Biochemist: The target is an anti-sigma factor antagonist from Actinomadura: MGFAPQIAGKSRSMAHTADPAASTPSIPPPRPAEGLHVDVGHRHGWTVLGLRGELDIATTPFLHRHVNDTMRTAAQQAIPPQVALDLTDLLLCDSSGLNLLIRAWKQITTIGGRLLLLNPRQHLRETLARTGLDRYLTIIAALPA

The starting minibinder is: DKKKLLKKARKILSRLFHKLLEKFEESNDEDDEEEFDKLMMEVLSAILKIFEEAEKEEKKKRRRRRRR

Backbone model:
Amino acid sequence: MGFAPQIAGKSRSMAHTADPAASTPSIPPPRPAEGLHVDVGHRHGWTVLGLRGELDIATTPFLHRHVNDTMRTAAQQAIPPQVALDLTDLLLCDSSGLNLLIRAWKQITTIGGRLLLLNPRQHLRETLARTGLDRYLTIIAALPA
Amino acid sequence: DKKKLLKKARKILSRLFHKLLEKFEESNDEDDEEEFDKLMMEVLSAILKIFEEAEKEEKKKRRRRRRR
Repeated sequence: MGFAPQIAGKSRSMAHTADPAASTPSIPPPRPAEGLHVDVGHRHGWTVLGLRGELDIATTPFLHRHVNDTMRTAAQQAIPPQVALDLTDLLLCDSSGLNLLIRAWKQITTIGGRLLLLNPRQHLRETLARTGLDRYLTIIAALPA
Repeated sequence: DKKKLLKKARKILSRLFHKLLEKFEESNDEDDEEEFDKLMMEVLSAILKIFEEAEKEEKKKRRRRRRR
């Protein structure tokens, strides 16, 4: 076929099946048991990222991509990003996860936005308090109306 | 006294972590950010390990009371 066997891809041919096995090409597919799933929602001007599963070294890049997408969308609309992470179903957050939350907070606040944490489970809530991170990462039970 | 030492170490590491966060917030240099990120990861990981050790000691106390 073409020269640019775009291919080509086939330079990266392992890729995708573009076929009705559509369940496969879904970009945010169900992750393995230790993965992370992110739901994107919107409420009253907030982008709500619902996290289910584990936030660790293997999954932090996935969440970071969602945060970056949210910031990009807000910039296109010329508004500061308002991001809420719904942590109700987040079962694990290790040091890699906490570090990502810190980076996201700095990125968002640097351009005038806000980052809120909704309903972290007890263990994470205690960790945030013991580390002093709750001074920077605002924890709430419900989004402001 | 191991419990007392763990508690003191936790306090020291938490203060160091807080100071690193302040420096990270003040830094605009991308090279400094990468170096600070590595340091924060190491300190935060150490703090979390201390939390795990403290939780293990609490669980040992409860099981000891039930069986022995």

Where do they meet?

Structural biologist: The binder's two helices lie across a mostly helical site. The target offers nonpolar Leu98, Ile102 and Leu133, aromatic Trp105 and Tyr136, polar Ser95 and Asn99, and positively charged Arg103, Lys106 and Arg130. All structures and outcomes here are computed predictions, not measurements.

Biochemist: Would E22D with E55K bind weaker than the starting design, or stronger?

Structural biologist: Weaker, the prediction says. Binder Glu22 only grazes target Tyr136, while Glu55 hydrogen-bonds to target His123. The variant has no reliable pose, and neither mutation can be blamed individually.

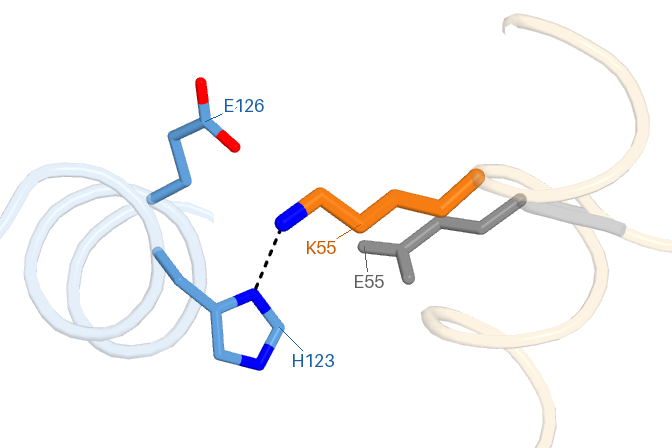
E55K near target His123 and Glu126, with the old side chain gray, the new one orange and target residues blue. Here and below, any dashes link polar atoms that lie close in one sampled model; a bond that most other predictions lack is treated as absent in the text.

Biochemist: Should I prioritize L21R?

Structural biologist: No, predicted binding falls. Leu21, on the first helix, rests against target Ile102 and Tyr136. The new pose is uncertain, but a charge probably suits that greasy patch poorly.

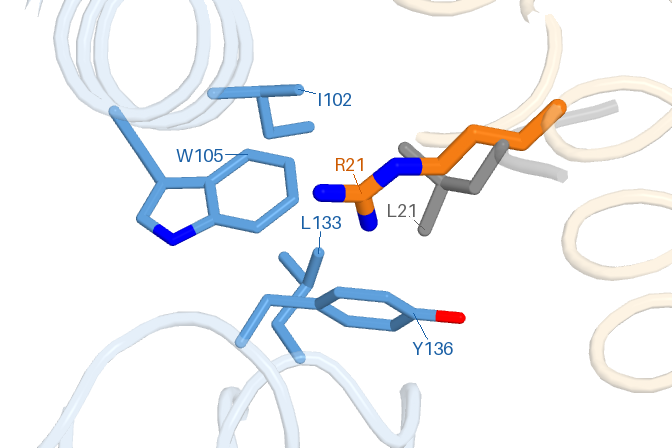
L21R laid onto the earlier pose, with target Ile102, Trp105, Leu133 and Tyr136.

Biochemist: F51E: good idea or bad?

Structural biologist: Neither; predicted binding holds steady. Phe51, on the second helix, lies against target Thr127, Arg130 and Thr131. Glutamate trades that packing for a salt bridge with Arg130, perhaps an even exchange.

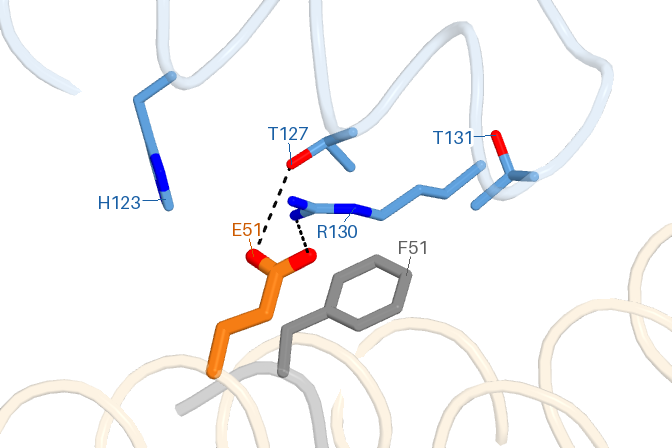
F51E with target His123, Thr127, Arg130 and Thr131.

Biochemist: Would F51I bind weaker or stronger?

Structural biologist: Probably neither; roughly equal in the prediction. Isoleucine is still nonpolar, but the pose is too uncertain to say whether it replaces the ring's contacts. The starting design stays.

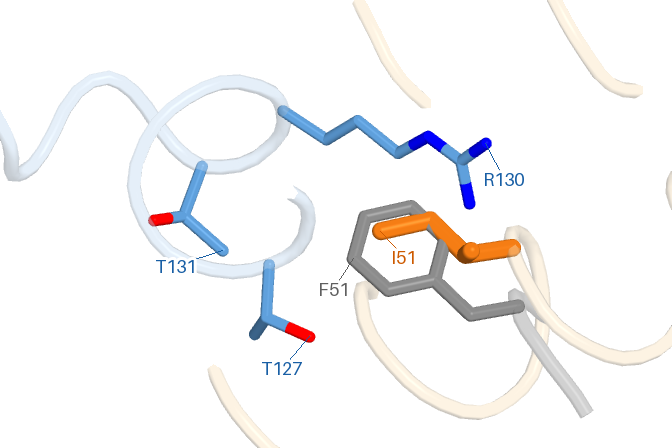
F51I with target Thr127, Arg130 and Thr131.

Biochemist: Should I prioritize M40I with S45D?

Structural biologist: Yes, predicted binding rises sharply, making this the best design so far. On the second helix, Met40 only brushes target Asn99, and Ser45 target Ser95. Now Ile40 packs against Ile102 and Asp45 hydrogen-bonds to Ser95. Binder Leu21 also reaches target Leu133, though Asp37 loses its salt bridge to target Arg103. Either mutation, or both, could explain the gain.

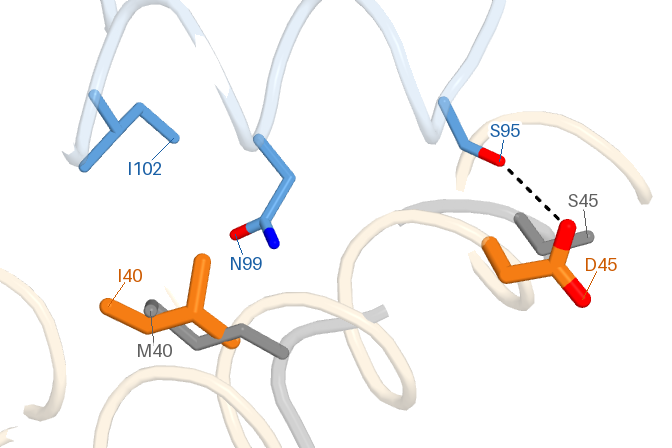
M40I and S45D with target Ser95, Asn99 and Ile102.

Biochemist: Is S27A a good idea or a bad one?

Structural biologist: Bad; predicted binding drops steeply. Ser27, in the binder's loop, makes a backbone hydrogen bond with target Lys106. Alanine keeps it, so the contacts don't explain the loss. Serine may help shape the turn.

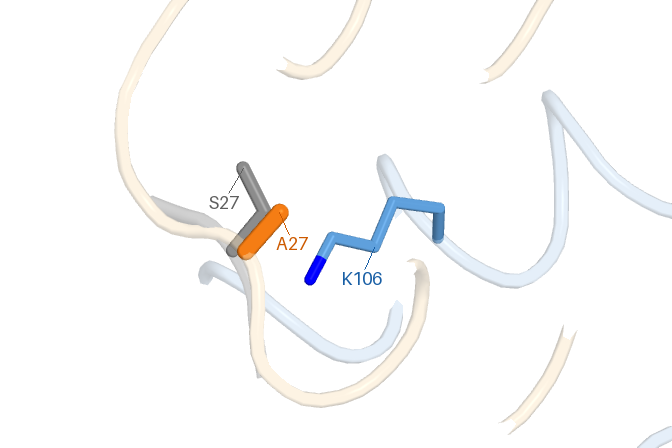
S27A with target Lys106.

Biochemist: Would H18M bind weaker than the best design so far, or stronger?

Structural biologist: Stronger, by prediction, so it carries forward. His18, on the first helix, only skims target Thr131, Gly132 and Tyr136. Methionine settles against Gly132, perhaps because a flexible nonpolar chain fits that loop more closely.

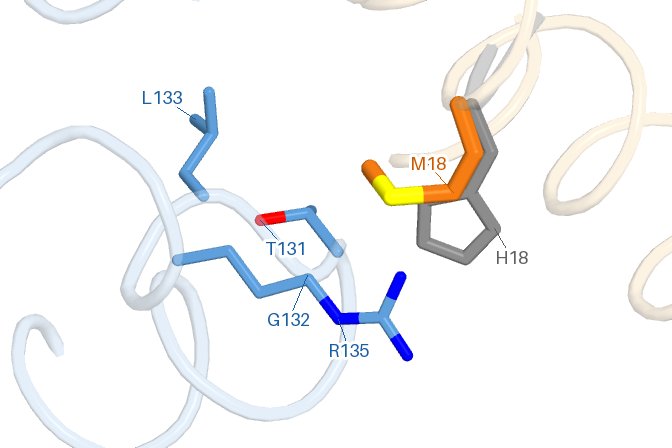
H18M with target Thr131, Gly132, Leu133 and Arg135.

Biochemist: Should I prioritize M41G with I47L?

Structural biologist: Yes, predicted binding rises, and both are kept. Glycine gives up Met41's packing on target Ser95, Ser96 and Asn99, while Leu47 sits against target Thr131, which isoleucine scarcely reaches. Less bulk may let the second helix seat better, but this step doesn't separate the two effects.

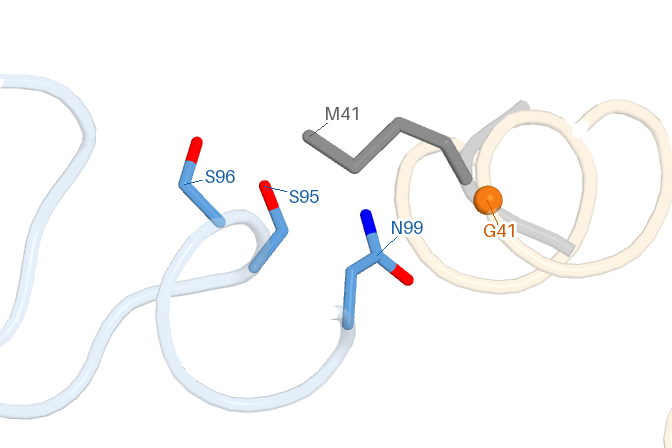
M41G with target Ser95, Ser96 and Asn99.

Biochemist: L44Y: good idea or bad?

Structural biologist: Bad; predicted binding falls a long way. Leu44, midway along the second helix, meets target Leu98. No dependable pose emerges with tyrosine, whose larger ring and hydroxyl may not fit there.

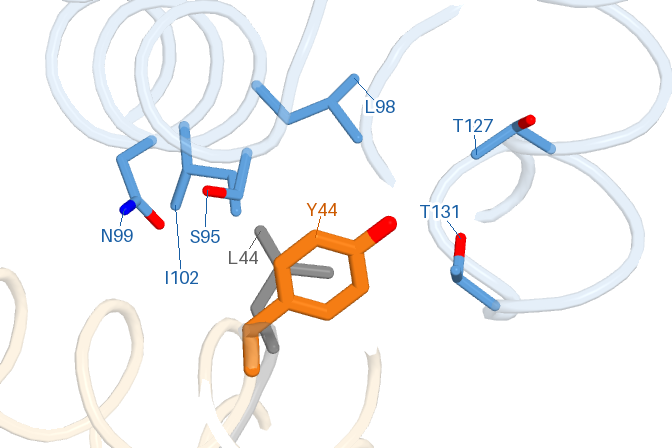
L44Y laid onto the earlier pose, with target Ser95, Leu98, Asn99, Ile102, Thr127 and Thr131.

Biochemist: Would F17K bind weaker or stronger?

Structural biologist: Much weaker, in the prediction. Phe17, on the first helix, covers target Thr131 and Leu133. The lysine variant can't be placed with confidence, but it plausibly puts a charge where nonpolar packing is needed.

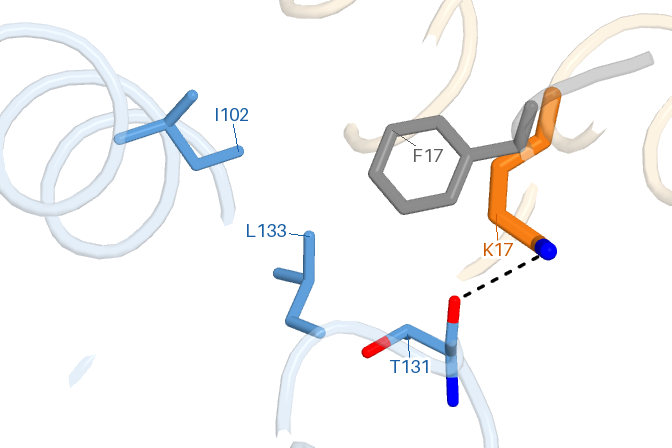
F17K with target Ile102, Thr131 and Leu133.

Biochemist: Should I prioritize I40L?

Structural biologist: No particular reason; predicted binding is about unchanged, so isoleucine stays. In this background both residues only graze target Asn99 and Ile102, so their different branching probably matters little.

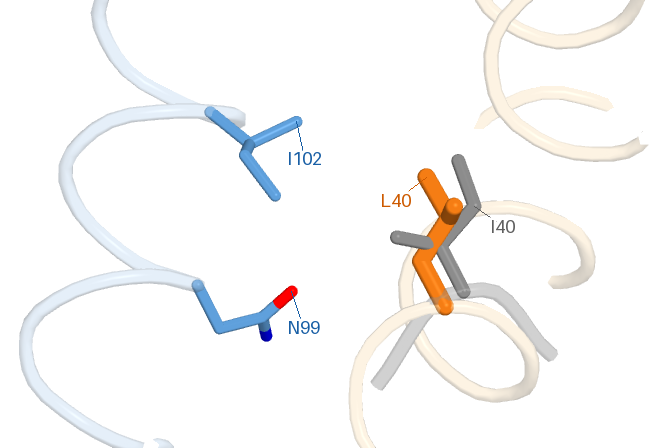
I40L with target Asn99 and Ile102.

Biochemist: Is E26Q a good idea or a bad one?

Structural biologist: Neither, really; predicted binding holds, and glutamate stays. At the end of the first helix, both side chains hardly reach target Lys106, so the negative charge seems dispensable.

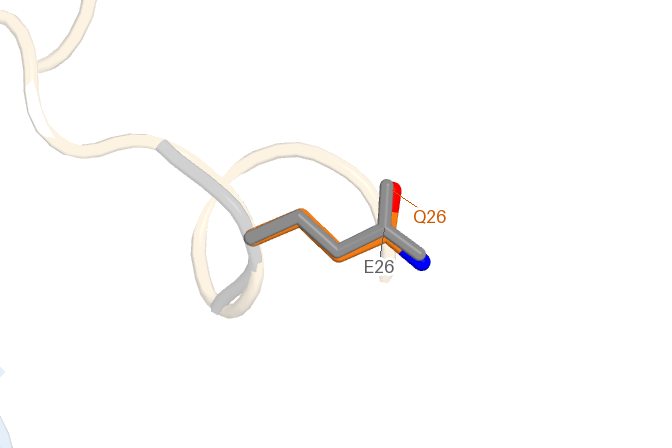
Close-up of E26Q, with no target residue near enough to draw.

Biochemist: Would F24T with F51Y bind weaker or stronger?

Structural biologist: Far weaker, the prediction says. Phe24, on the first helix, spans target Ile102, Trp105 and Lys106; threonine keeps only Lys106. Tyr51 hydrogen-bonds to the backbone of target Arg130 but no longer packs against Thr131. Since position 51 tolerates other changes, I suspect the lost Phe24 ring, though neither mutation is isolated.

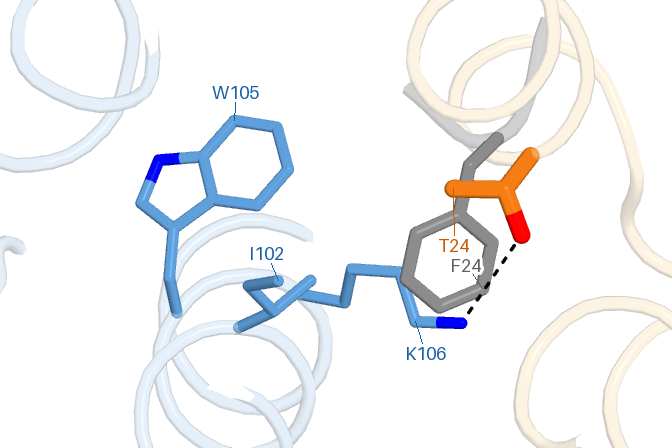
F24T with target Ile102, Trp105 and Lys106.

Biochemist: Should I prioritize D37Q with F51Q?

Structural biologist: No particular reason; predicted binding stays level, and neither is kept. Asp37, on the second helix, is again paired with target Arg103 in the best design so far. Glutamine instead leans on Arg103 and hydrogen-bonds to Asn99, while Gln51 nearly lets go of target Arg130 and Thr131. Gains and losses may cancel.

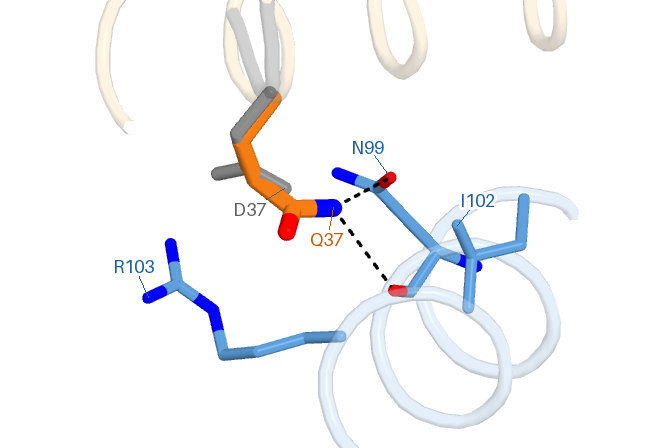
D37Q with target Asn99, Ile102 and Arg103.

Biochemist: S27W with L48V: good idea or bad?

Structural biologist: Bad; predicted binding drops sharply. Trp27 retains the backbone bond to target Lys106, and Val48, like leucine, touches target Ser95, so the contacts offer no explanation. Given S27A, losing serine is a suspect, but the shorter valine could also contribute.

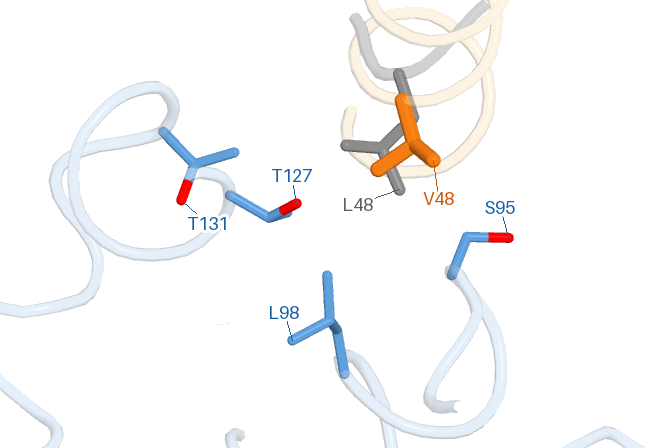
L48V with target Ser95, Leu98, Thr127 and Thr131.

Biochemist: Would E26W bind weaker or stronger?

Structural biologist: Much weaker, by prediction. Tryptophan, like glutamate, scarcely meets target Lys106, but binder Phe24 loses contact with target Trp105. Since glutamine is tolerated, bulk beside the loop seems a likelier cause than lost charge.

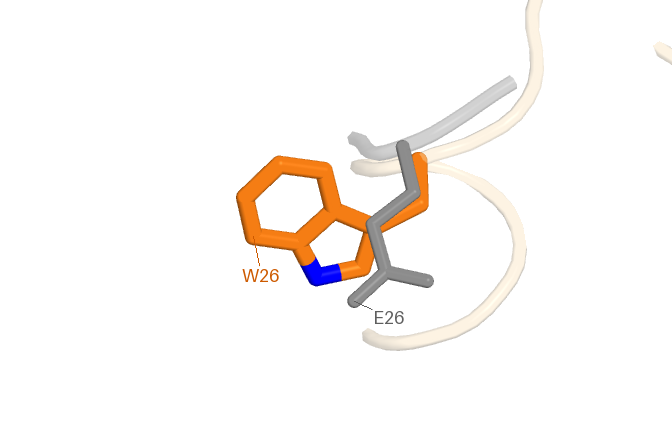
Close-up of E26W, with no target residue near enough to draw.

Biochemist: Should I prioritize L21I?

Structural biologist: No particular reason; predicted binding is much the same, so leucine stays. Isoleucine keeps target Ile102, Leu133 and Tyr136 and adds Trp105, which binder Phe24 gives up. Alongside L21R, this suggests nonpolar character matters more than exact shape.

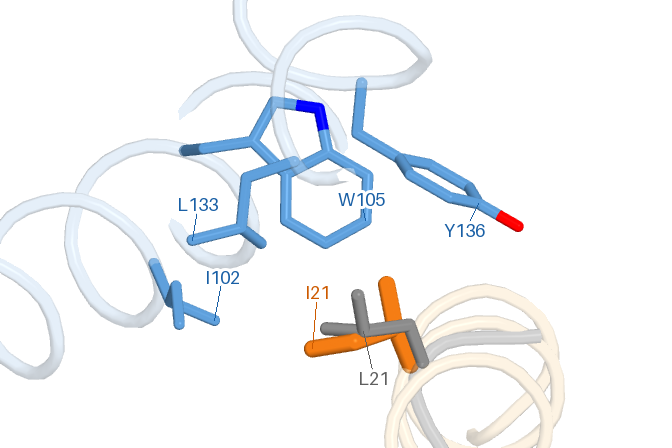
L21I with target Ile102, Trp105, Leu133 and Tyr136.

Biochemist: Is D37L a good idea or a bad one?

Structural biologist: Good; predicted affinity rises, and it carries forward. Leucine surrenders the salt bridge with target Arg103 but packs against Asn99, Ile102 and Arg103, while binder Glu34 takes over the charge pairing. The design seems to gain nonpolar contact while still satisfying the arginine, although binder Leu47 slips off target Thr131.

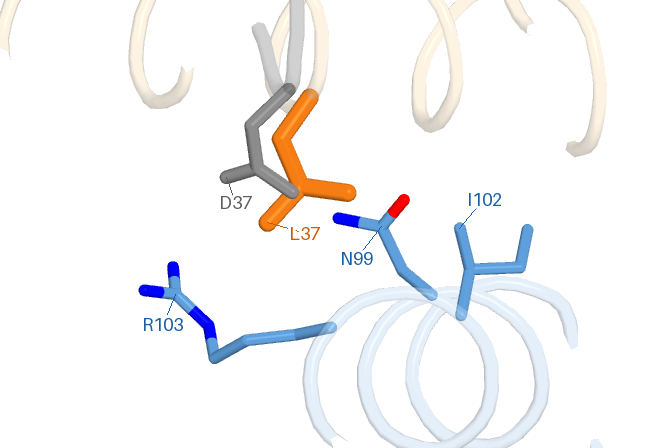
D37L with target Asn99, Ile102 and Arg103.

Biochemist: Would E33M bind weaker or stronger?

Structural biologist: Far weaker, in the prediction. Glu33, early in the second helix, forms a salt bridge with target Lys106, whereas methionine merely rests against it. Binder Leu37 and Gly41 also loosen their hold on target Asn99, so the charge pair may anchor this end.

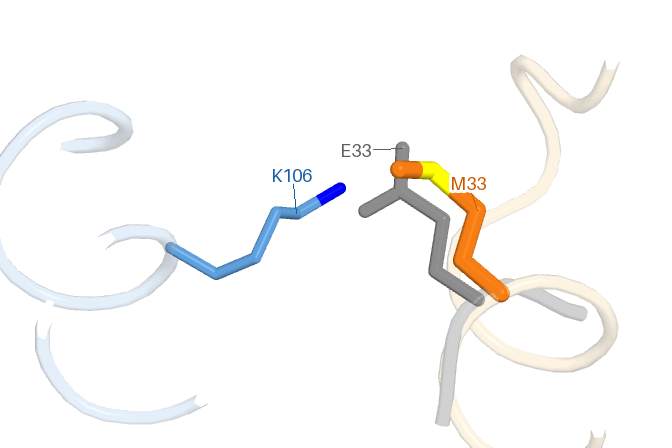
E33M with target Lys106, the old binder laid onto the new pose.

Biochemist: Which design is best overall?

Structural biologist: The one carrying H18M, D37L, M40I, M41G, S45D and I47L. It has a confidently modelled interface and is predicted to bind far better than the start: DKKKLLKKARKILSRLFMKLLEKFEESNDEDDEEEFLKLIGEVLDALLKIFEEAEKEEKKKRRRRRRR

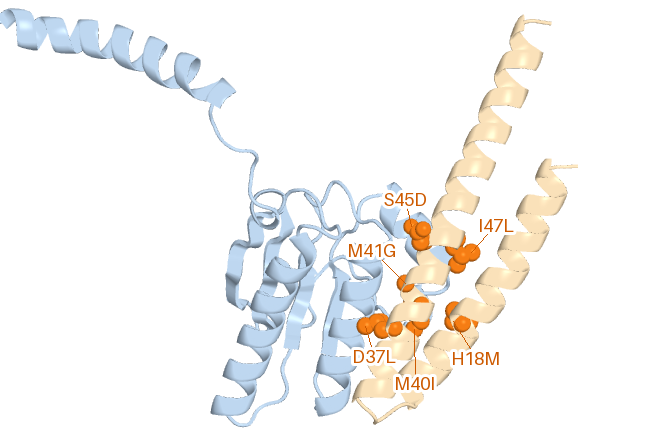
The final complex, target pale blue and binder pale orange, with side chains that differ from the start as orange spheres.

Biochemist: What does this target want from a binder?

Structural biologist: The predictions favor a nonpolar face with acidic edges. On the first helix, that means Phe17 against target Thr131 and Leu133, leucine or isoleucine at 21 against Ile102 and Tyr136, and methionine at 18 beside the target's Gly132 loop. Phe24, over Ile102 and Trp105, is probably important too. On the second helix, they favor leucine at 37 against target Ile102 and Arg103, and at 44 against Leu98.

Around that face, binder Glu33 pairs with target Lys106, Glu34 with Arg103 and Glu55 with Arg130, though only Glu33 is tested alone. Ile40, Gly41, Asp45 and Leu47 are favored only as the pairs in which they arrive, and position 51 is fairly permissive. The predictions argue against positive charge at 17 or 21, large aromatics at 26 or 44, and giving up Ser27 or the acid at 33.